Researcher: How does a binder grip a mostly helical surface where small alanines offer little to hold and acidic residues lie nearby? That is the problem at this site on an antibiotic biosynthesis monooxygenase from Pseudomonadota.

The target sequence is: MTIELVLVANIRAHSGKSAALKAALEALLVPTRAEVGCLQYDLHQNNKTPGAFVYFERWTDYDVWQDHMKTDHIKTFLEVTKDVIAEFDVTELHKIG

The starting 63-residue minibinder is: MIKKLKKEIYVKIQAASSLYKAIKRALEEGDVDELEAAVEVFSYYLELLIKDLIEYIKEVKKQ

Folding the sequences together gives this model.
Amino acid sequence: MTIELVLVANIRAHSGKSAALKAALEALLVPTRAEVGCLQYDLHQNNKTPGAFVYFERWTDYDVWQDHMKTDHIKTFLEVTKDVIAEFDVTELHKIG
Amino acid sequence: MIKKLKKEIYVKIQAASSLYKAIKRALEEGDVDELEAAVEVFSYYLELLIKDLIEYIKEVKKQ
């Protein structure tokens, strides 16, 4: 029995780069949702700060999420957006209700 | 191996398409900062896509 991993990833673009970041974030949806152990992977845009985005993620366990972070599409994303992303924060959670 | 490479190619096609749309919008709106950022990200994905396509062609021809 494994504990589901829940993640909230907060990603904010540098001023003037939010459309580029949005497009790159959208490109991750299909390949990530196809990964083994990905239960949920949803992209959100902040209503008040349009350059700020949130992924809400559910994974079968922590090890599967570590595999996700090693995929070619994530490695490529991080390299191509390194000068676009101003802030990147991940909160690791588990469900209690 | 060829099947995995083909999947990776489609991922890069989708990413490049998204960035292409961002370029078009930024150009239409006259937003030079957004245009610069979108072009940079687009160019990177496109470079990798071309590399993968060349490799795919070579691998298919070996069969």

Modeller: The complexes are modelled, so every structure and binding outcome is a prediction, not a measurement. All mutations are in the binder. Each variant is built on and compared with the reference, the best design so far.

Researcher: Binder Y45, on helix 2, rests against target T76 and V80. Does Y45R improve binding, or is it a liability?

Modeller: It's predicted to be a severe liability, with no reliable pose. Arginine probably brings charge into a patch that suits a hydrophobic ring.

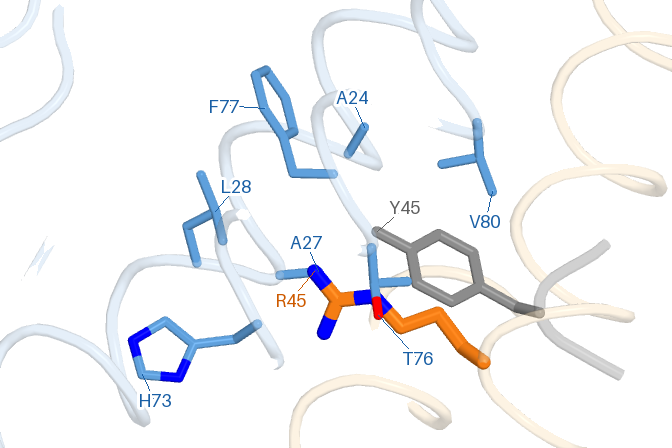
Y45R near target T76, F77 and V80, with the old side chain gray, the new one orange and target residues blue. Each close-up shows one of several predicted models, with close polar atoms joined by dashes; a bond that most other predictions lack is treated as absent in the text.

Researcher: On helix 1, A15 grazes target A27, and S18 meets target A23. Verdict on A15P with S18T?

Modeller: Detrimental in the prediction, and the pose is uncertain. Proline may disrupt the helix, but its effect can't be separated from threonine's.

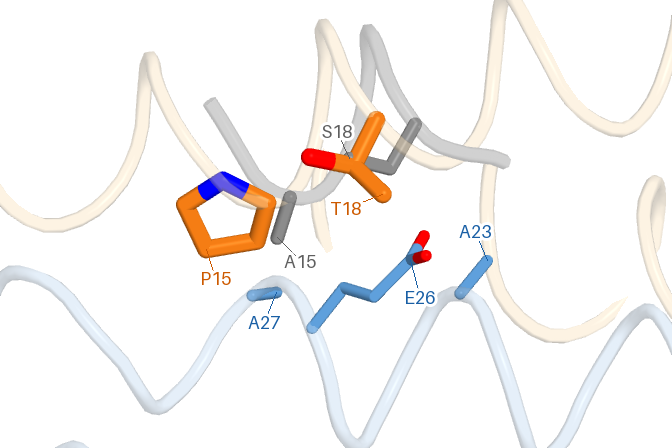
A15P and S18T near target A23, E26 and A27.

Researcher: A15L alone enlarges that alanine beside target A27. Is this variant a poorer binder than the reference?

Modeller: Yes, a far poorer one by prediction, without a dependable pose. There may be room for only a small side chain here.

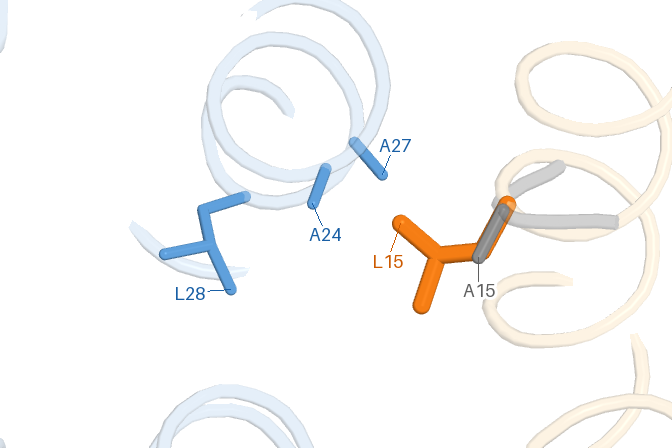
A15L laid onto the reference pose, near target A24, A27 and L28.

Researcher: Binder V41 sits against target V80. With V41K, does the binder hold on any differently?

Modeller: Yes, it is expected to lose much of its hold. No clear pose emerges, plausibly because lysine's charge is costly to bury against valine.

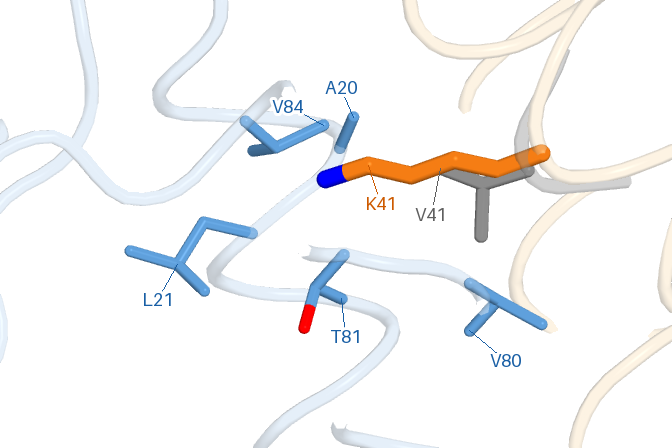
V41K laid onto the reference pose, near target A20, V80 and V84.

Researcher: Binder L19 covers target A20 and A23. Does L19D weaken binding?

Modeller: Yes, predicted binding falls sharply, and the binder's placement is unresolved. Short, charged aspartate is probably a poor partner for two methyl groups.

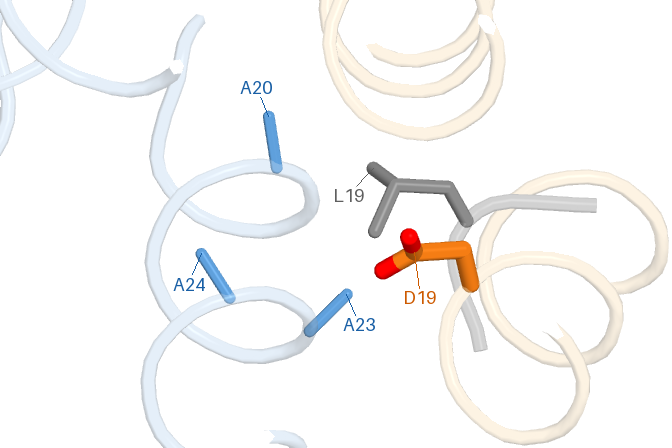
L19D near target A20, A23 and A24.

Researcher: Binder E8 lies near the like charge of target D72, while Y45 contacts target T76 and V80. Does E8Q with Y45I improve binding?

Modeller: No, it makes predicted binding much worse and leaves no trustworthy pose. Losing the ring may outweigh any relief of repulsion, though neither mutation is isolated.

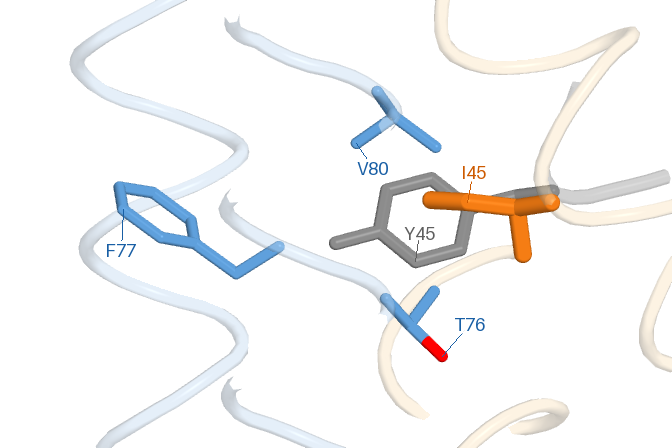
Y45I near target T76, F77 and V80.

Researcher: E8K reverses the charge beside target D72. Is that an improvement or a liability?

Modeller: It greatly improves predicted binding, and this variant becomes the reference. Binder K8 lies against target D72, K12 forms a salt bridge to that aspartate, and S18 hydrogen-bonds to the backbone of target A23. Relieving repulsion is the likely reason, even though binder D52 now sits near target D72.

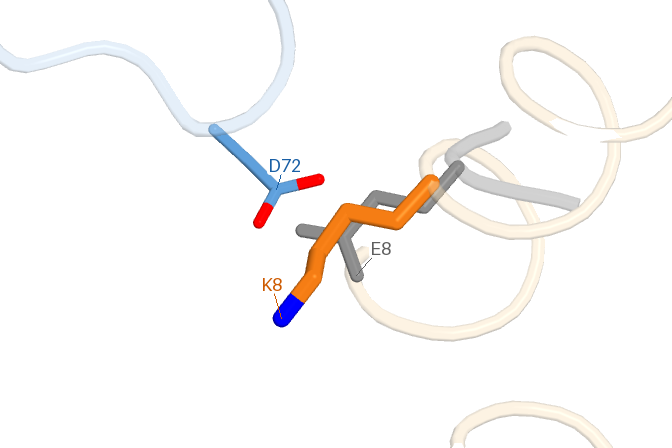
E8K beside target D72.

Researcher: Binder A37 touches K17 in a target loop. Verdict on A37E?

Modeller: Strongly detrimental, as modelled, with no credible pose. Glutamate might seem a match for lysine, but this close approach probably leaves no space for it.

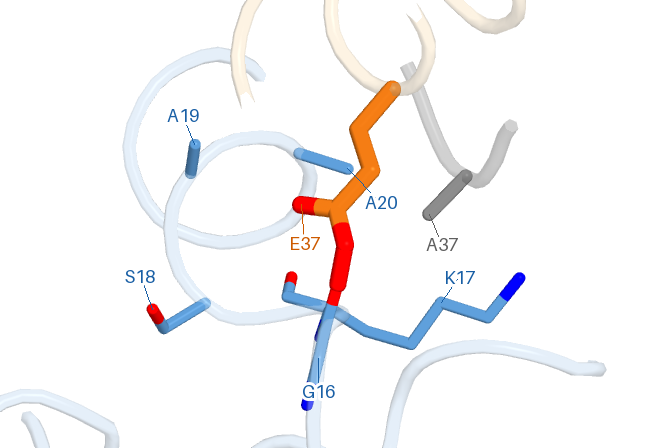
A37E near target G16, K17 and A20.

Researcher: Binder K12 pairs with target D72. Binder E34 nestles against target G16 through A19, hydrogen-bonding to that stretch's backbone and serine. Is the K12D, E34H variant a poorer binder?

Modeller: Yes, it is predicted to be poorer. The pose shifts: binder D12 has no stable contact, and H34 touches target K22 and hydrogen-bonds to target E26. Losing either the salt bridge or the backbone bonds could be responsible.

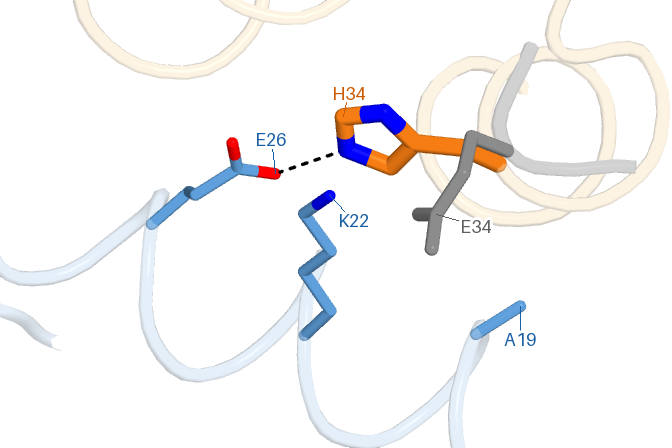
E34H near target A19, K22 and E26, with the old binder laid onto the new pose.

Researcher: Binder V41 and Y45 share target V80, and Y45 also meets target T76. If we swap in V41K with Y45G, does the hold change?

Modeller: Yes, the computed hold is far weaker, and the pose is in doubt. V41K is already damaging alone in the starting design, so glycine's share is unclear.

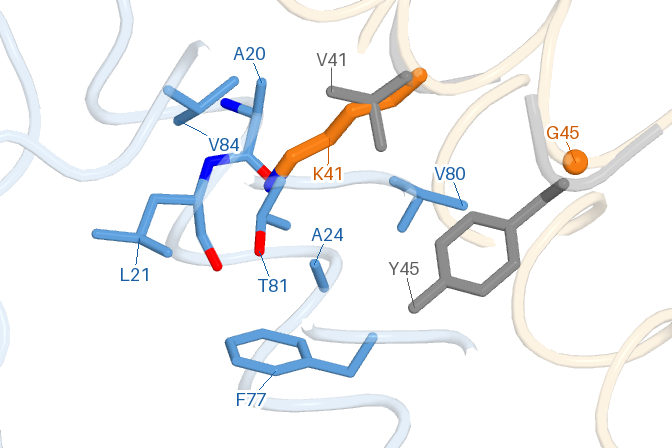
V41K and Y45G laid onto the reference pose, near target A20, A24, F77 and V80.

Researcher: Binder V11 touches target P31, and S18 contacts target A23 and bonds to its backbone. Does V11Y with S18G weaken binding?

Modeller: No, it greatly strengthens predicted binding, and both mutations enter the reference. Binder Y11 reaches target A27, L28, H73 and T76, hydrogen-bonding to the histidine's backbone, while G18 hardly meets target A23. Elsewhere the binder gains packing on target A19, A20 and A24. Tyrosine spanning two target helices is a plausible cause, but glycine may also allow a closer approach.

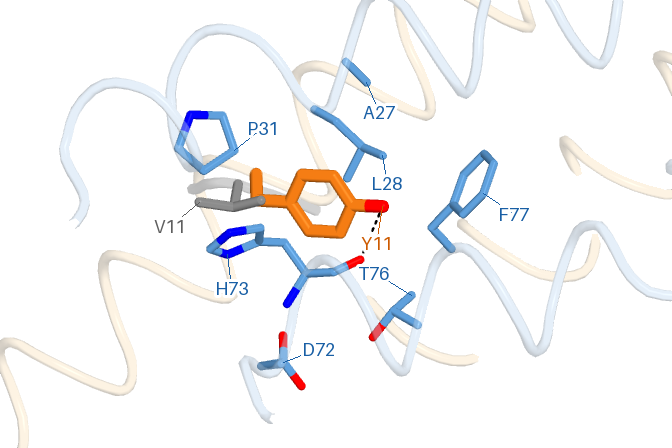
V11Y among target A27, L28, P31, H73 and T76.

Researcher: Binder G18 skims target A23, while Y44 lies on target E79 and V80 and hydrogen-bonds to the glutamate. Does G18L with Y44K improve binding?

Modeller: Yes, predicted binding improves, and both are carried forward. Binder L18 covers target A23, E26 and A27, and K44 keeps the contact with target V80 while forming a salt bridge to target D83. Binder Y11 also picks up target P31. Added hydrophobic coverage and charge pairing may both contribute.

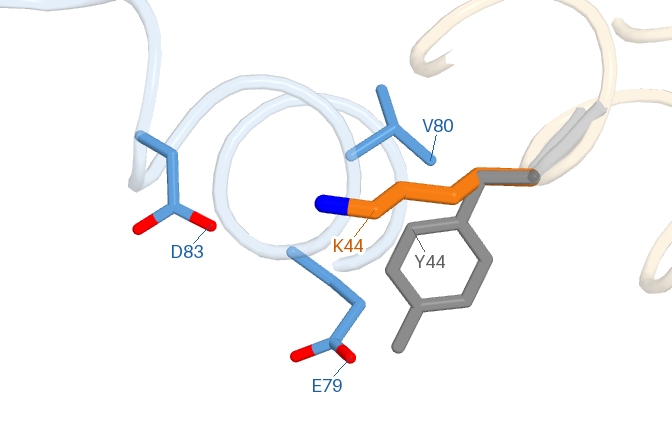
Y44K near target E79, V80 and D83.

Researcher: Binder K8 rests on target D72, and D33 brushes target G16. Does K8N with D33T improve binding, or is it a liability?

Modeller: Neither; it's neutral in the prediction, so the reference stays. Binder N8 still meets target D72, and T33 settles against target G16. Avoiding negative charge at position 8 may matter more than supplying positive charge.

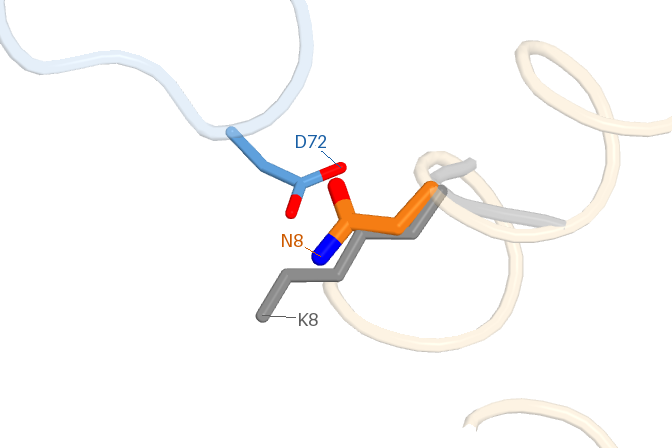
K8N beside target D72.

Researcher: Again K8 touches target D72, and L18 spans target A23, E26 and A27. Verdict on K8Y with L18M?

Modeller: Neutral, as computed. Both replacements keep those partners, and binder K12 adds a contact with target T76. Methionine seems to cover the surface about as well as leucine.

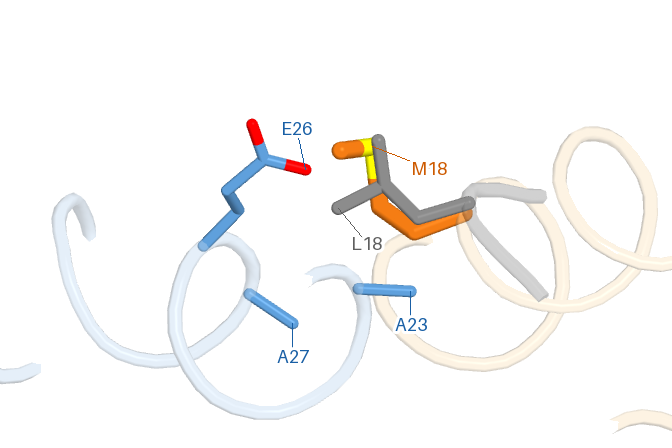
L18M near target A23, E26 and A27.

Researcher: D33E lengthens a side chain that only just reaches target G16. Is this variant a poorer binder?

Modeller: No, it is predicted to be equivalent. Binder E33 makes fuller contact with target G16, which apparently adds little.

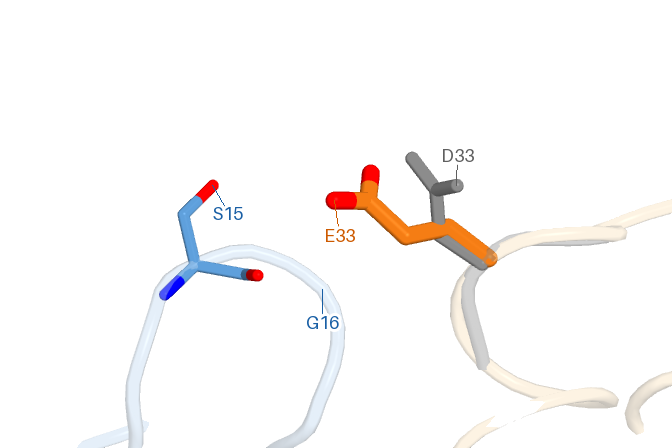
D33E near target S15 and G16.

Researcher: Binder K8 meets target D72, and Y45 now lies on target A24, T76 and V80. With K8E and Y45W, does the binder hold on any differently?

Modeller: Yes, its modelled hold weakens. Binder W45 keeps those contacts and adds target A27, but E8 puts negative charge back against target D72. Repulsion fits the earlier results, although tryptophan's bulk could also cost something.

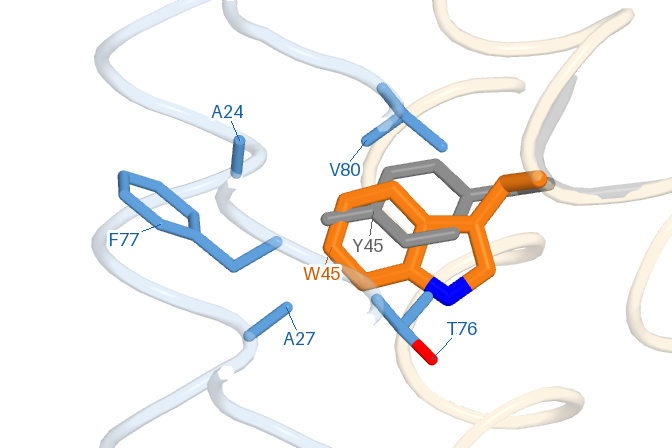
Y45W near target A24, A27, T76 and V80.

Researcher: Binder L19 still sits on target A20 and A23. Does L19F weaken binding?

Modeller: Yes, the prediction is that it does. Binder F19 adds target A24, and other contacts appear, including a salt bridge from K8 to target D72. However, binder Y11 loses target A27 and L28 and its backbone bond to target H73. The larger ring may push Y11 out of place.

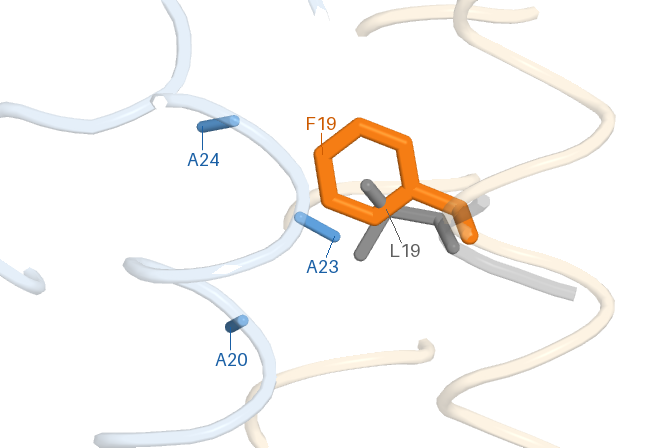
L19F near target A20, A23 and A24.

Researcher: Binder L5 and R25 make no lasting contact with the target. Does L5I with R25E improve binding?

Modeller: No, the predicted effect is roughly neutral, presumably because neither replacement engages the target either.

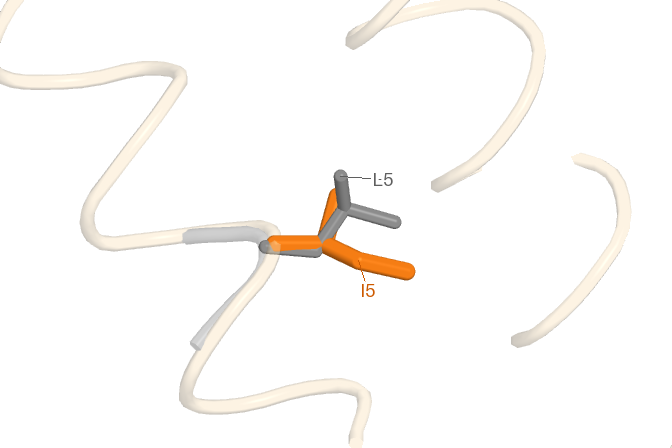
L5I, with no target residue close enough to be drawn.

Researcher: Binder K3 has no consistent partner on the target, while Y45 contacts target A24, T76 and V80. Is K3E with Y45F an improvement or a liability?

Modeller: Neither; expected binding is about the same. Binder E3 stays off the interface, and F45 keeps target T76 and V80 but loses target A24. This suggests that the ring matters more than its hydroxyl.

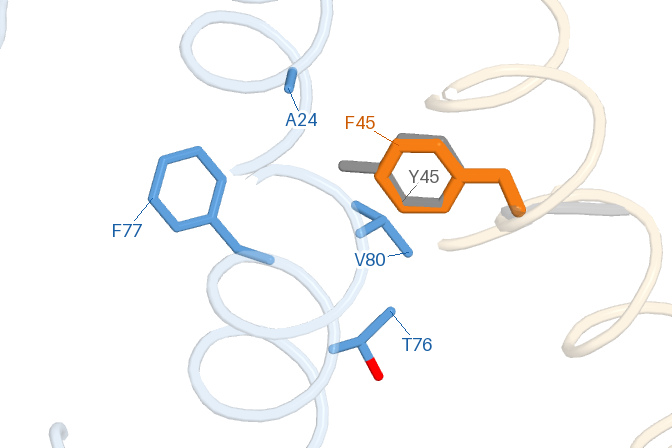
Y45F near target A24, T76, F77 and V80.

Researcher: Which design ranks best overall?

Modeller: The reference carrying E8K, V11Y, S18L and Y44K, with position 18 reached by way of glycine. It is predicted to bind far better than the start, and its interface is modelled with confidence.

Its sequence is: MIKKLKKKIYYKIQAASLLYKAIKRALEEGDVDELEAAVEVFSKYLELLIKDLIEYIKEVKKQ

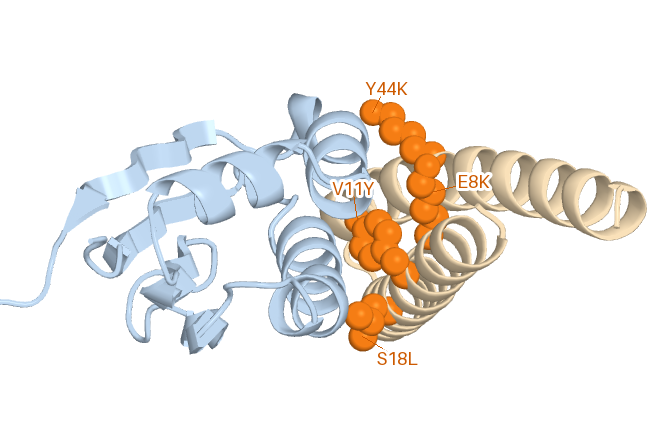
The whole final complex, with the target pale blue, the binder pale orange and side chains that differ from the start as orange spheres.

Researcher: So what does this target want from a binder?

Modeller: The predictions favor a closely fitted hydrophobic centre. On binder helix 1, that means tyrosine at 11 reaching between the target's helices, leucine or methionine at 18, and leucine at 19 over the target's alanines. On helix 2, it means valine at 41 and tyrosine or phenylalanine at 45, both against target V80.

Around that centre, they favor binder E34 bonding to the target's backbone, lysines at 12 and 44 pairing with target D72 and D83, and lysine, asparagine or tyrosine at 8. The evidence for binder positions 11, 12, 18, 34 and 44 comes from paired mutations, so their individual shares are uncertain.

They disfavor glutamate at binder position 8, charge at 19, 41 or 45, phenylalanine at 19, and larger side chains in place of the alanines at 15 and 37, where the fit appears tight.